Fitting a nanobody to the helical face of EthD

A binding site that mixes charged and nonpolar side chains poses a double problem: the binder must cover the greasy patches without burying charges that have no partner. The site considered here, on the ethyl tert-butyl ether degradation protein EthD from Pseudomonadota, was of this kind. Its helices carried glutamate, arginine and lysine among hydrophobic residues, with a stretch of beta sheet alongside.

The target sequence was: MFIRCAFFQGNVKPGMEDAFNRYIRDNLVPLWTRFPGAQEVRVLRQVESDVADPHFGMVLSVRYPSREAIEIALASEVRMKSKEVSKDMIAMFDGTVFHTVFSADEYALPTD

The starting nanobody sequence was: QVQLVETGGGLVQAGGSLRLSCAASGSINRNIAMGWFRQAPGKEREFVATITYSGSLTYYADSVKGRFTISRDNGKNMVYLQMHSLKPEDTAIYYCAAIKLFPRDDPEQIIYWGQGTQVTVSS

Structure prediction before any mutation:
Amino acid sequence: MFIRCAFFQGNVKPGMEDAFNRYIRDNLVPLWTRFPGAQEVRVLRQVESDVADPHFGMVLSVRYPSREAIEIALASEVRMKSKEVSKDMIAMFDGTVFHTVFSADEYALPTD
Amino acid sequence: QVQLVETGGGLVQAGGSLRLSCAASGSINRNIAMGWFRQAPGKEREFVATITYSGSLTYYADSVKGRFTISRDNGKNMVYLQMHSLKPEDTAIYYCAAIKLFPRDDPEQIIYWGQGTQVTVSS
């Protein structure tokens, strides 16, 4: 399986944390969860780290069954809408955004 | 750098068929998806169809499913839109699009557009 991440390296602008989180919840999550072929959407917030840098104000993680499914999702109407809507989120953020695609193996936990 | 030229538009009666062609030049690789969008008079540009680089998967807007087929020939750098059972509401300018999967260099520009080809469906 494959996981595409958007890494938001930096910080939410001072005083905008609540507005940033509400904007994501109300305007972007409804779009991200409708990406064609998406199997799981996670919005991650850094709580702590053992290094000062890099700091990630947010990581968006989306799981897909294949590389081709990511290609379809990124060429979809909902991706185009998401890019436009995300401008207001990015305006509340000081930093850079980059994307990485991981191949991932998933292992069941022991039940006994 | 991607350049796109659409051909095959025209006037057709309702129920008719047309085949649009898009000649792509420049750097087309597995990080560039191809698709078709359209814009009717007084409306926003809307998604029609997309195809993966390998051609293994396609995706269509609900309004065109079962009537339109997207295909590609990577040896010729061509993308096609075969349209059947055309309706007056399909009247629009049709744009070929090349879509960056990783717009790292310019996060504001994720799509290259052709100039468009007019499709007019008379009732």

Residues were numbered sequentially along each chain, not by an antibody scheme. Every structure and every verdict on binding came from a prediction of the interface, not from measurement.

In the starting model, the nanobody's CDR2 loop lay against target Glu68, Glu71 and Ile72, while its framework residues Phe47 and Phe37 covered target Glu77 and Met80. CDR3 reached both the helices and the strand bearing target His99 and Val101. Each variant was built on and compared with the reference, the best design so far, and its substitutions were kept only if it became the new reference.

Benchmarked against the starting design, the Q109N variant ranked lower for predicted binding. Gln109 in CDR3 had made no steady target contact, and the variant with the shorter amide could not be placed reliably. The contacts did not explain the loss.

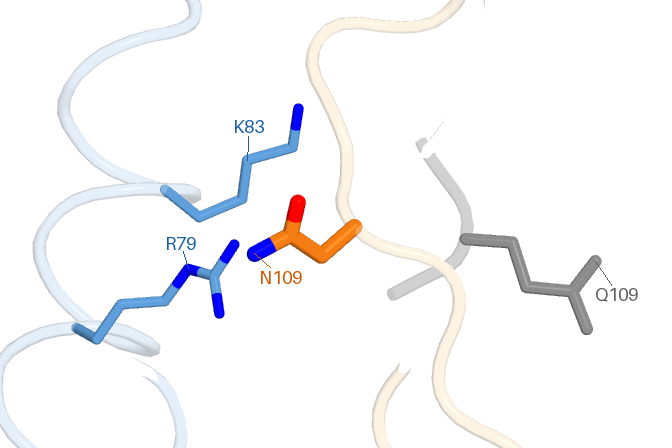
Q109N is overlaid on the reference pose near target Arg79 and Lys83, with the old side chain gray, the new one orange and target residues blue. In every panel, a dashed line is a polar contact in that particular model; some don't hold up in repeat predictions, and the text doesn't count them.

With I32R, the binder was expected to bind much less tightly. Ile32 in CDR1 had no lasting contact with EthD, and the variant gave no dependable complex. A long, charged side chain may have disturbed the packing of the loop itself.

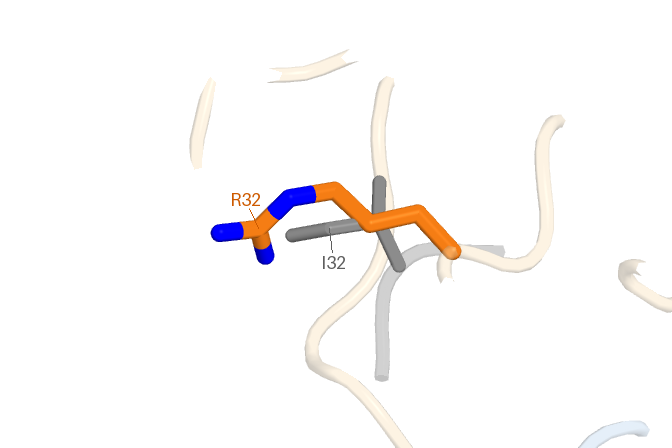
I32R is overlaid on the reference pose, with no target residue near enough to draw.

Once L101Q was introduced, the binder was predicted to hold the target far more loosely. Leu101 in CDR3 had rested against target Glu71 and Leu74. The variant's binding mode was uncertain, but a polar amide was probably a poor replacement for a hydrocarbon side chain on that patch.

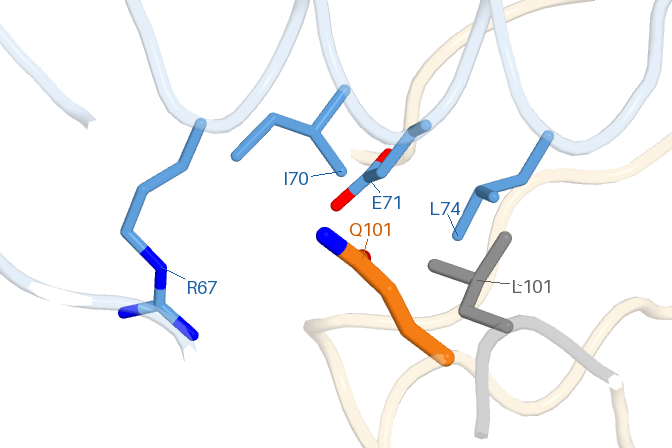
L101Q is shown with target Arg67, Ile70, Glu71 and Leu74.

Compared with the reference, the S54N variant ranked higher for predicted binding. Ser54 in CDR2 had only grazed target Glu68, whereas asparagine formed a hydrogen bond to it, presumably because the longer side chain brought a donor within reach of the carboxylate. Binder Arg30 also gained packing against target Arg67. This variant became the reference.

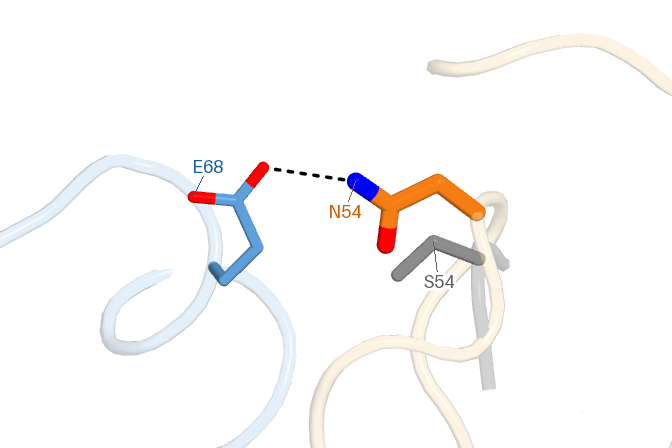
S54N is shown with target Glu68.

With A33W+N54H+I111V, binding was expected to be far weaker. Ala33 in CDR1 had lightly touched target Glu71 and Ala75, binder Asn54 had bonded to target Glu68, and Ile111 in CDR3 had leaned on target Met80. No reliable arrangement emerged. Crowding by tryptophan, a lost hydrogen bond and thinner packing by valine were all plausible causes.

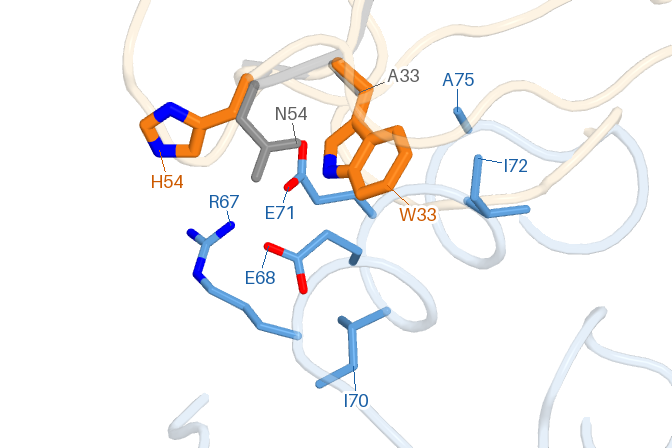
A33W+N54H is overlaid on the reference pose with target Arg67, Glu68, Glu71 and Ala75.

Once T50I+Y53F+L101S was introduced, the modelled binder held the target far more loosely. In CDR2, Thr50 had packed against target Ile72 and Ala75, and Tyr53 had shared a backbone hydrogen bond with target Glu71. Binder Leu101, besides its packing, had a backbone hydrogen bond with target Arg4 in this reference. Serine would have removed most of that nonpolar side chain, but without a trustworthy pose or separate tests, no one substitution could be blamed.

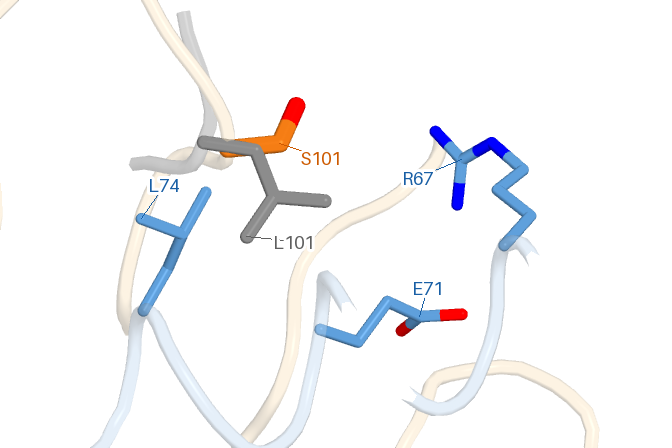
L101S is overlaid on the reference pose with target Arg67, Glu71 and Leu74.

Set against the reference, the A33K variant ranked far lower for predicted binding. Binder Ala33 had sat close to target Glu71 and Ala75, so lysine might have found an acidic partner, yet no convincing complex formed. Together with the tryptophan variant, this suggested too little room for a large side chain.

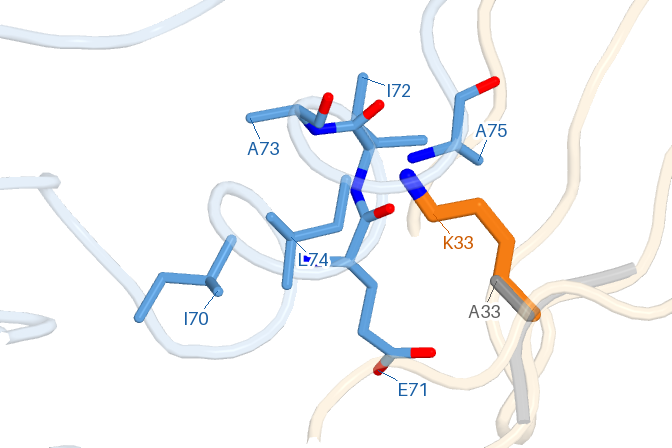
A33K is overlaid on the reference pose with target Ile70 through Ala75.

With F102I+P103N, the binder was expected to bind much less tightly. Phe102 in CDR3 had lain on target His99 and Val101, and its neighbor Pro103 had brushed the same histidine. The new contacts were unresolved. Losing a flat ring against the strand, losing proline's restraint on the loop, or both could have been responsible.

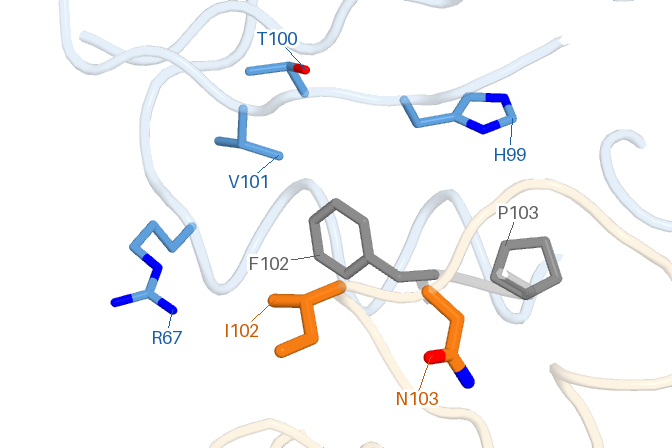
F102I+P103N is shown with target Arg67, His99, Thr100 and Val101.

Once P107I was made, the predicted hold on the target was far looser. Pro107 in CDR3 had made a backbone hydrogen bond to target Lys83, and the variant could not be positioned with confidence. Isoleucine has the same backbone carbonyl, so the proline ring probably mattered by shaping the loop.

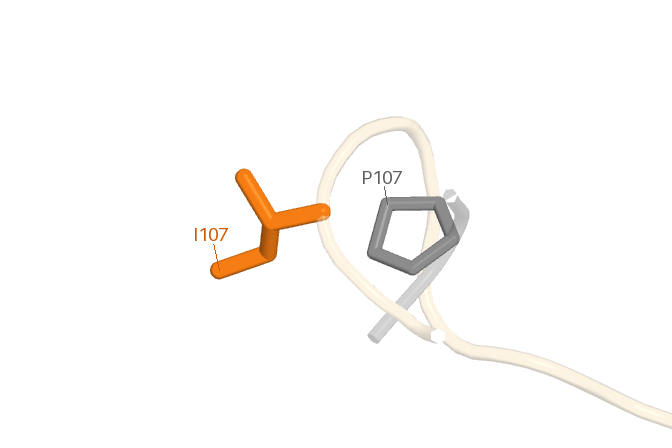
P107I is overlaid on the reference pose, with no target residue near enough to draw.

Benchmarked against the reference, the L101F+I110V variant ranked far lower for computed binding. Binder Leu101 had fitted against target Glu71 and Leu74, and Ile110 in CDR3 against target Lys83. Both replacements were nonpolar, yet no reliable pose resulted, which suggested that shape mattered as well as hydrophobicity at one or both positions.

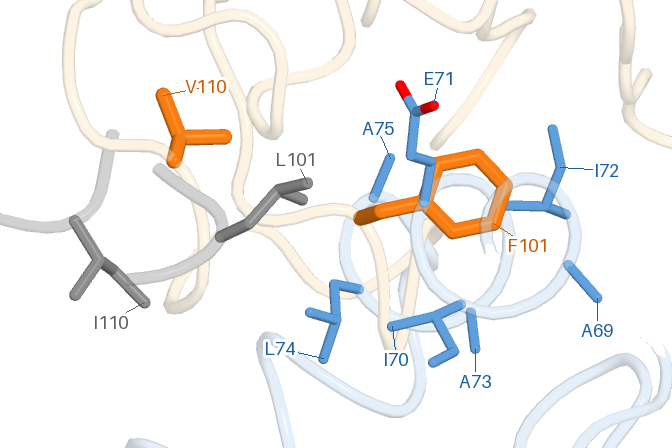
L101F+I110V is overlaid on the reference pose with target Ala69 through Ala75.

With N54S+P103G, much weaker binding was expected. The reversion removed the binder asparagine that had bonded to target Glu68, while glycine replaced the proline beside target His99. The complex was poorly defined. Because this loss exceeded the earlier gain from S54N, added flexibility in CDR3 probably contributed.

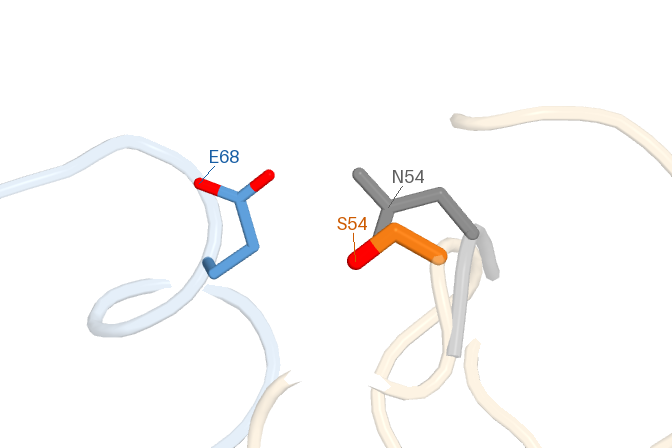
N54S is shown with target Glu68.

Once L101I was introduced, the binder was predicted to bind more loosely. Isoleucine still packed against target Glu71 and Leu74, but the backbone hydrogen bond to target Arg4 disappeared, as did the packing of binder Arg30 on target Arg67. Branching closer to the backbone may have shifted the loop, while the retained nonpolar contact may explain why the penalty was milder than with glutamine.

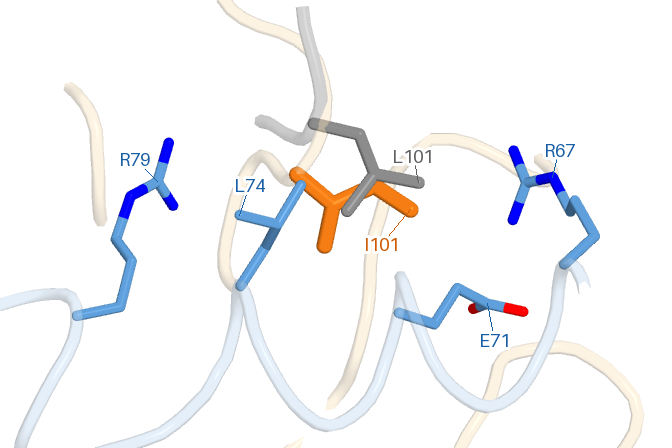
L101I is shown with target Arg67, Glu71, Leu74 and Arg79.

Compared with the reference, the T52N variant ranked far lower for predicted binding. Thr52 in CDR2 had nestled among target Glu68, Glu71 and Ile72. The variant had no dependable placement, possibly because the longer amide did not fit so close to the helix.

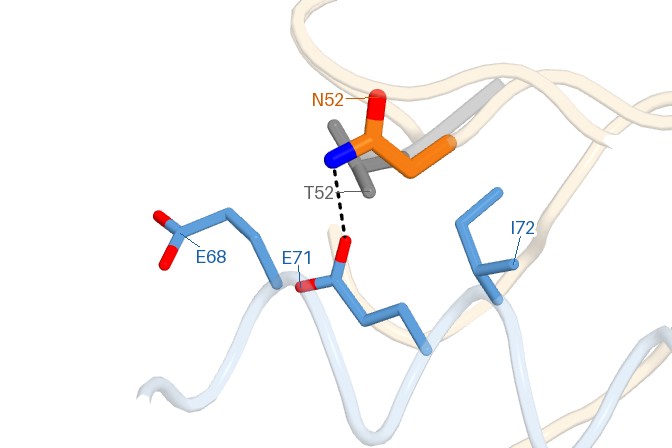
T52N is shown with target Glu68, Glu71 and Ile72.

With T52S+S56K+Q109N, the binder was expected to bind more tightly. Binder Ser52 kept only the contact with target Glu68, but elsewhere in CDR2, Asn54 gained packing on that glutamate and Leu57 on target Ala69. The smaller serine may have let the loop settle against the helix. Binder Ser56 had skimmed target Glu68, whereas neither Lys56 nor Asn109 made a steady contact, although lysine might have offered long-range attraction to the acidic surface. The credit could not be divided, and Q109N alone had been unfavorable in the starting design. All three passed into the new reference.

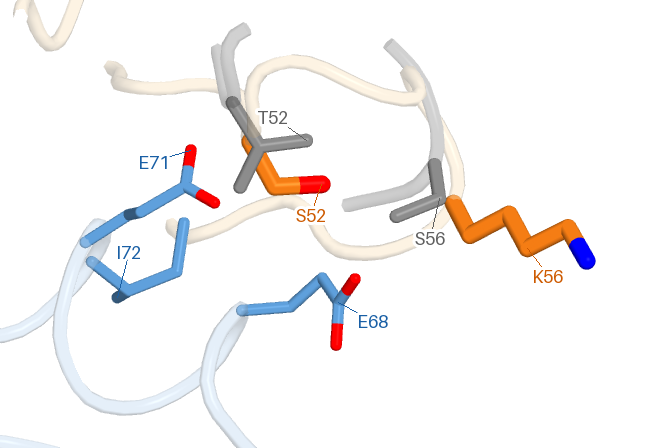
T52S+S56K is shown with target Glu68, Glu71 and Ile72.

Once S52N+L57T+L101F was introduced, modelled binding became far looser. Binder Ser52 had touched target Glu68, binder Leu57 had covered target Glu68, Ala69 and Ile72, and binder Leu101 had kept its packing and backbone bond. No credible pose remained. Asparagine at 52 and phenylalanine at 101 had each appeared in an earlier unfavorable variant, and threonine probably lacked leucine's nonpolar reach.

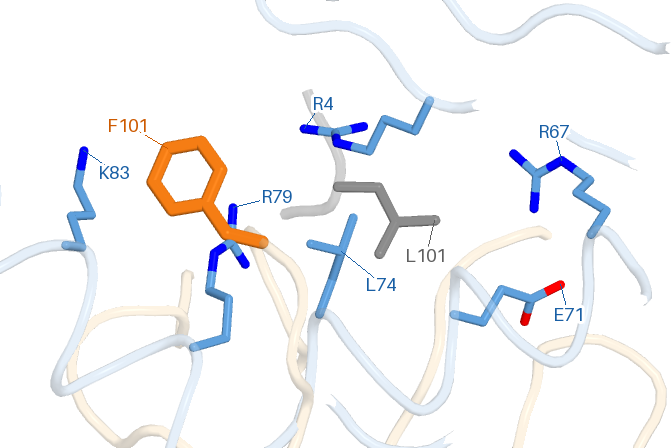
L101F is overlaid on the reference pose with target Arg4, Glu71, Leu74 and Arg79.

Set against the reference, the S52H variant ranked far lower for predicted binding. Binder Ser52 had lain against target Glu68, and the histidine variant could not be placed with any certainty. Like the asparagine result, this pointed to a tight limit on size.

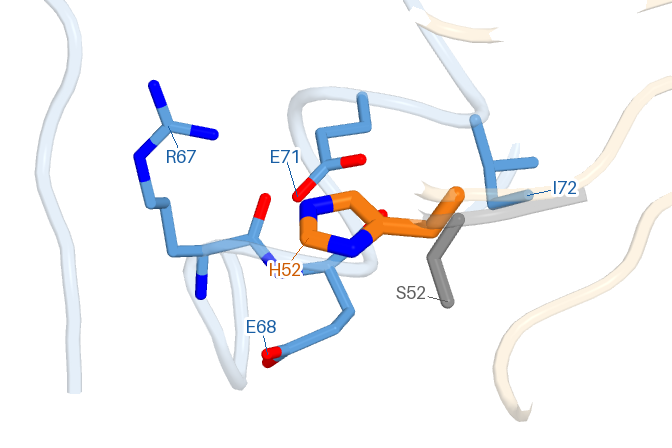
S52H is overlaid on the reference pose with target Arg67, Glu68, Glu71 and Ile72.

With T58L+I110D, the binder was expected to bind more tightly. Binder Ile110 had simply packed against target Lys83. Aspartate kept that contact and added salt bridges to target Arg79 and Lys83, while binder Ile111 also gained packing on the lysine. In CDR2, Thr58 had made glancing contact with target Ile72, and Leu58 made no steady contact. Charge pairing was therefore the likelier source of the gain, although neither substitution was tested alone. Both were kept.

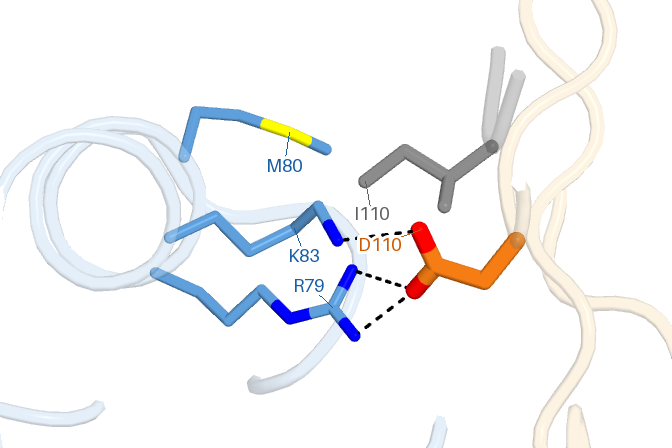
I110D is shown with target Arg79, Met80 and Lys83.

This last variant, carrying T52S+S54N+S56K+T58L+Q109N+I110D, was the best design overall. Its interface was modelled with confidence, and it ranked far above the starting nanobody for predicted binding.

Its sequence was: QVQLVETGGGLVQAGGSLRLSCAASGSINRNIAMGWFRQAPGKEREFVATISYNGKLLYYADSVKGRFTISRDNGKNMVYLQMHSLKPEDTAIYYCAAIKLFPRDDPENDIYWGQGTQVTVSS

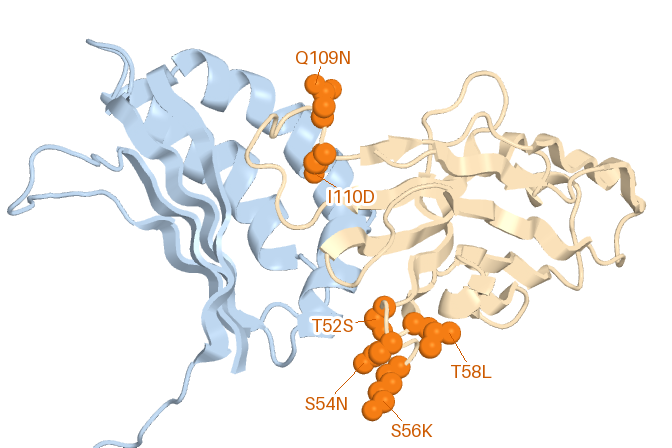
The final complex is shown with the target pale blue, the binder pale orange and the side chains that differ from the start as orange spheres.

Taken together, the predictions favored a binder with a nonpolar center and polar partners for the charges on either side. Those partners were a hydrogen-bonding asparagine at binder position 54 for target Glu68 and, most likely, an acidic residue at 110 for target Arg79 and Lys83. Between them, binder Leu57 covered target Ile72, and leucine at 101 suited target Glu71 and Leu74 better than any replacement tried. Binder Phe37, Phe47, Ile99 and Ile111 supplied further packing from target Leu74 to Met80, while binder Phe102 lay on the strand, though none of these was tested alone.

The predictions also favored small side chains where the binder approached the helix closely, namely alanine at 33 and serine or threonine at 52. They disfavored added bulk at those positions, arginine in place of binder Ile32, polar or differently shaped residues at 101, and variants that gave up the CDR3 prolines at 103 or 107.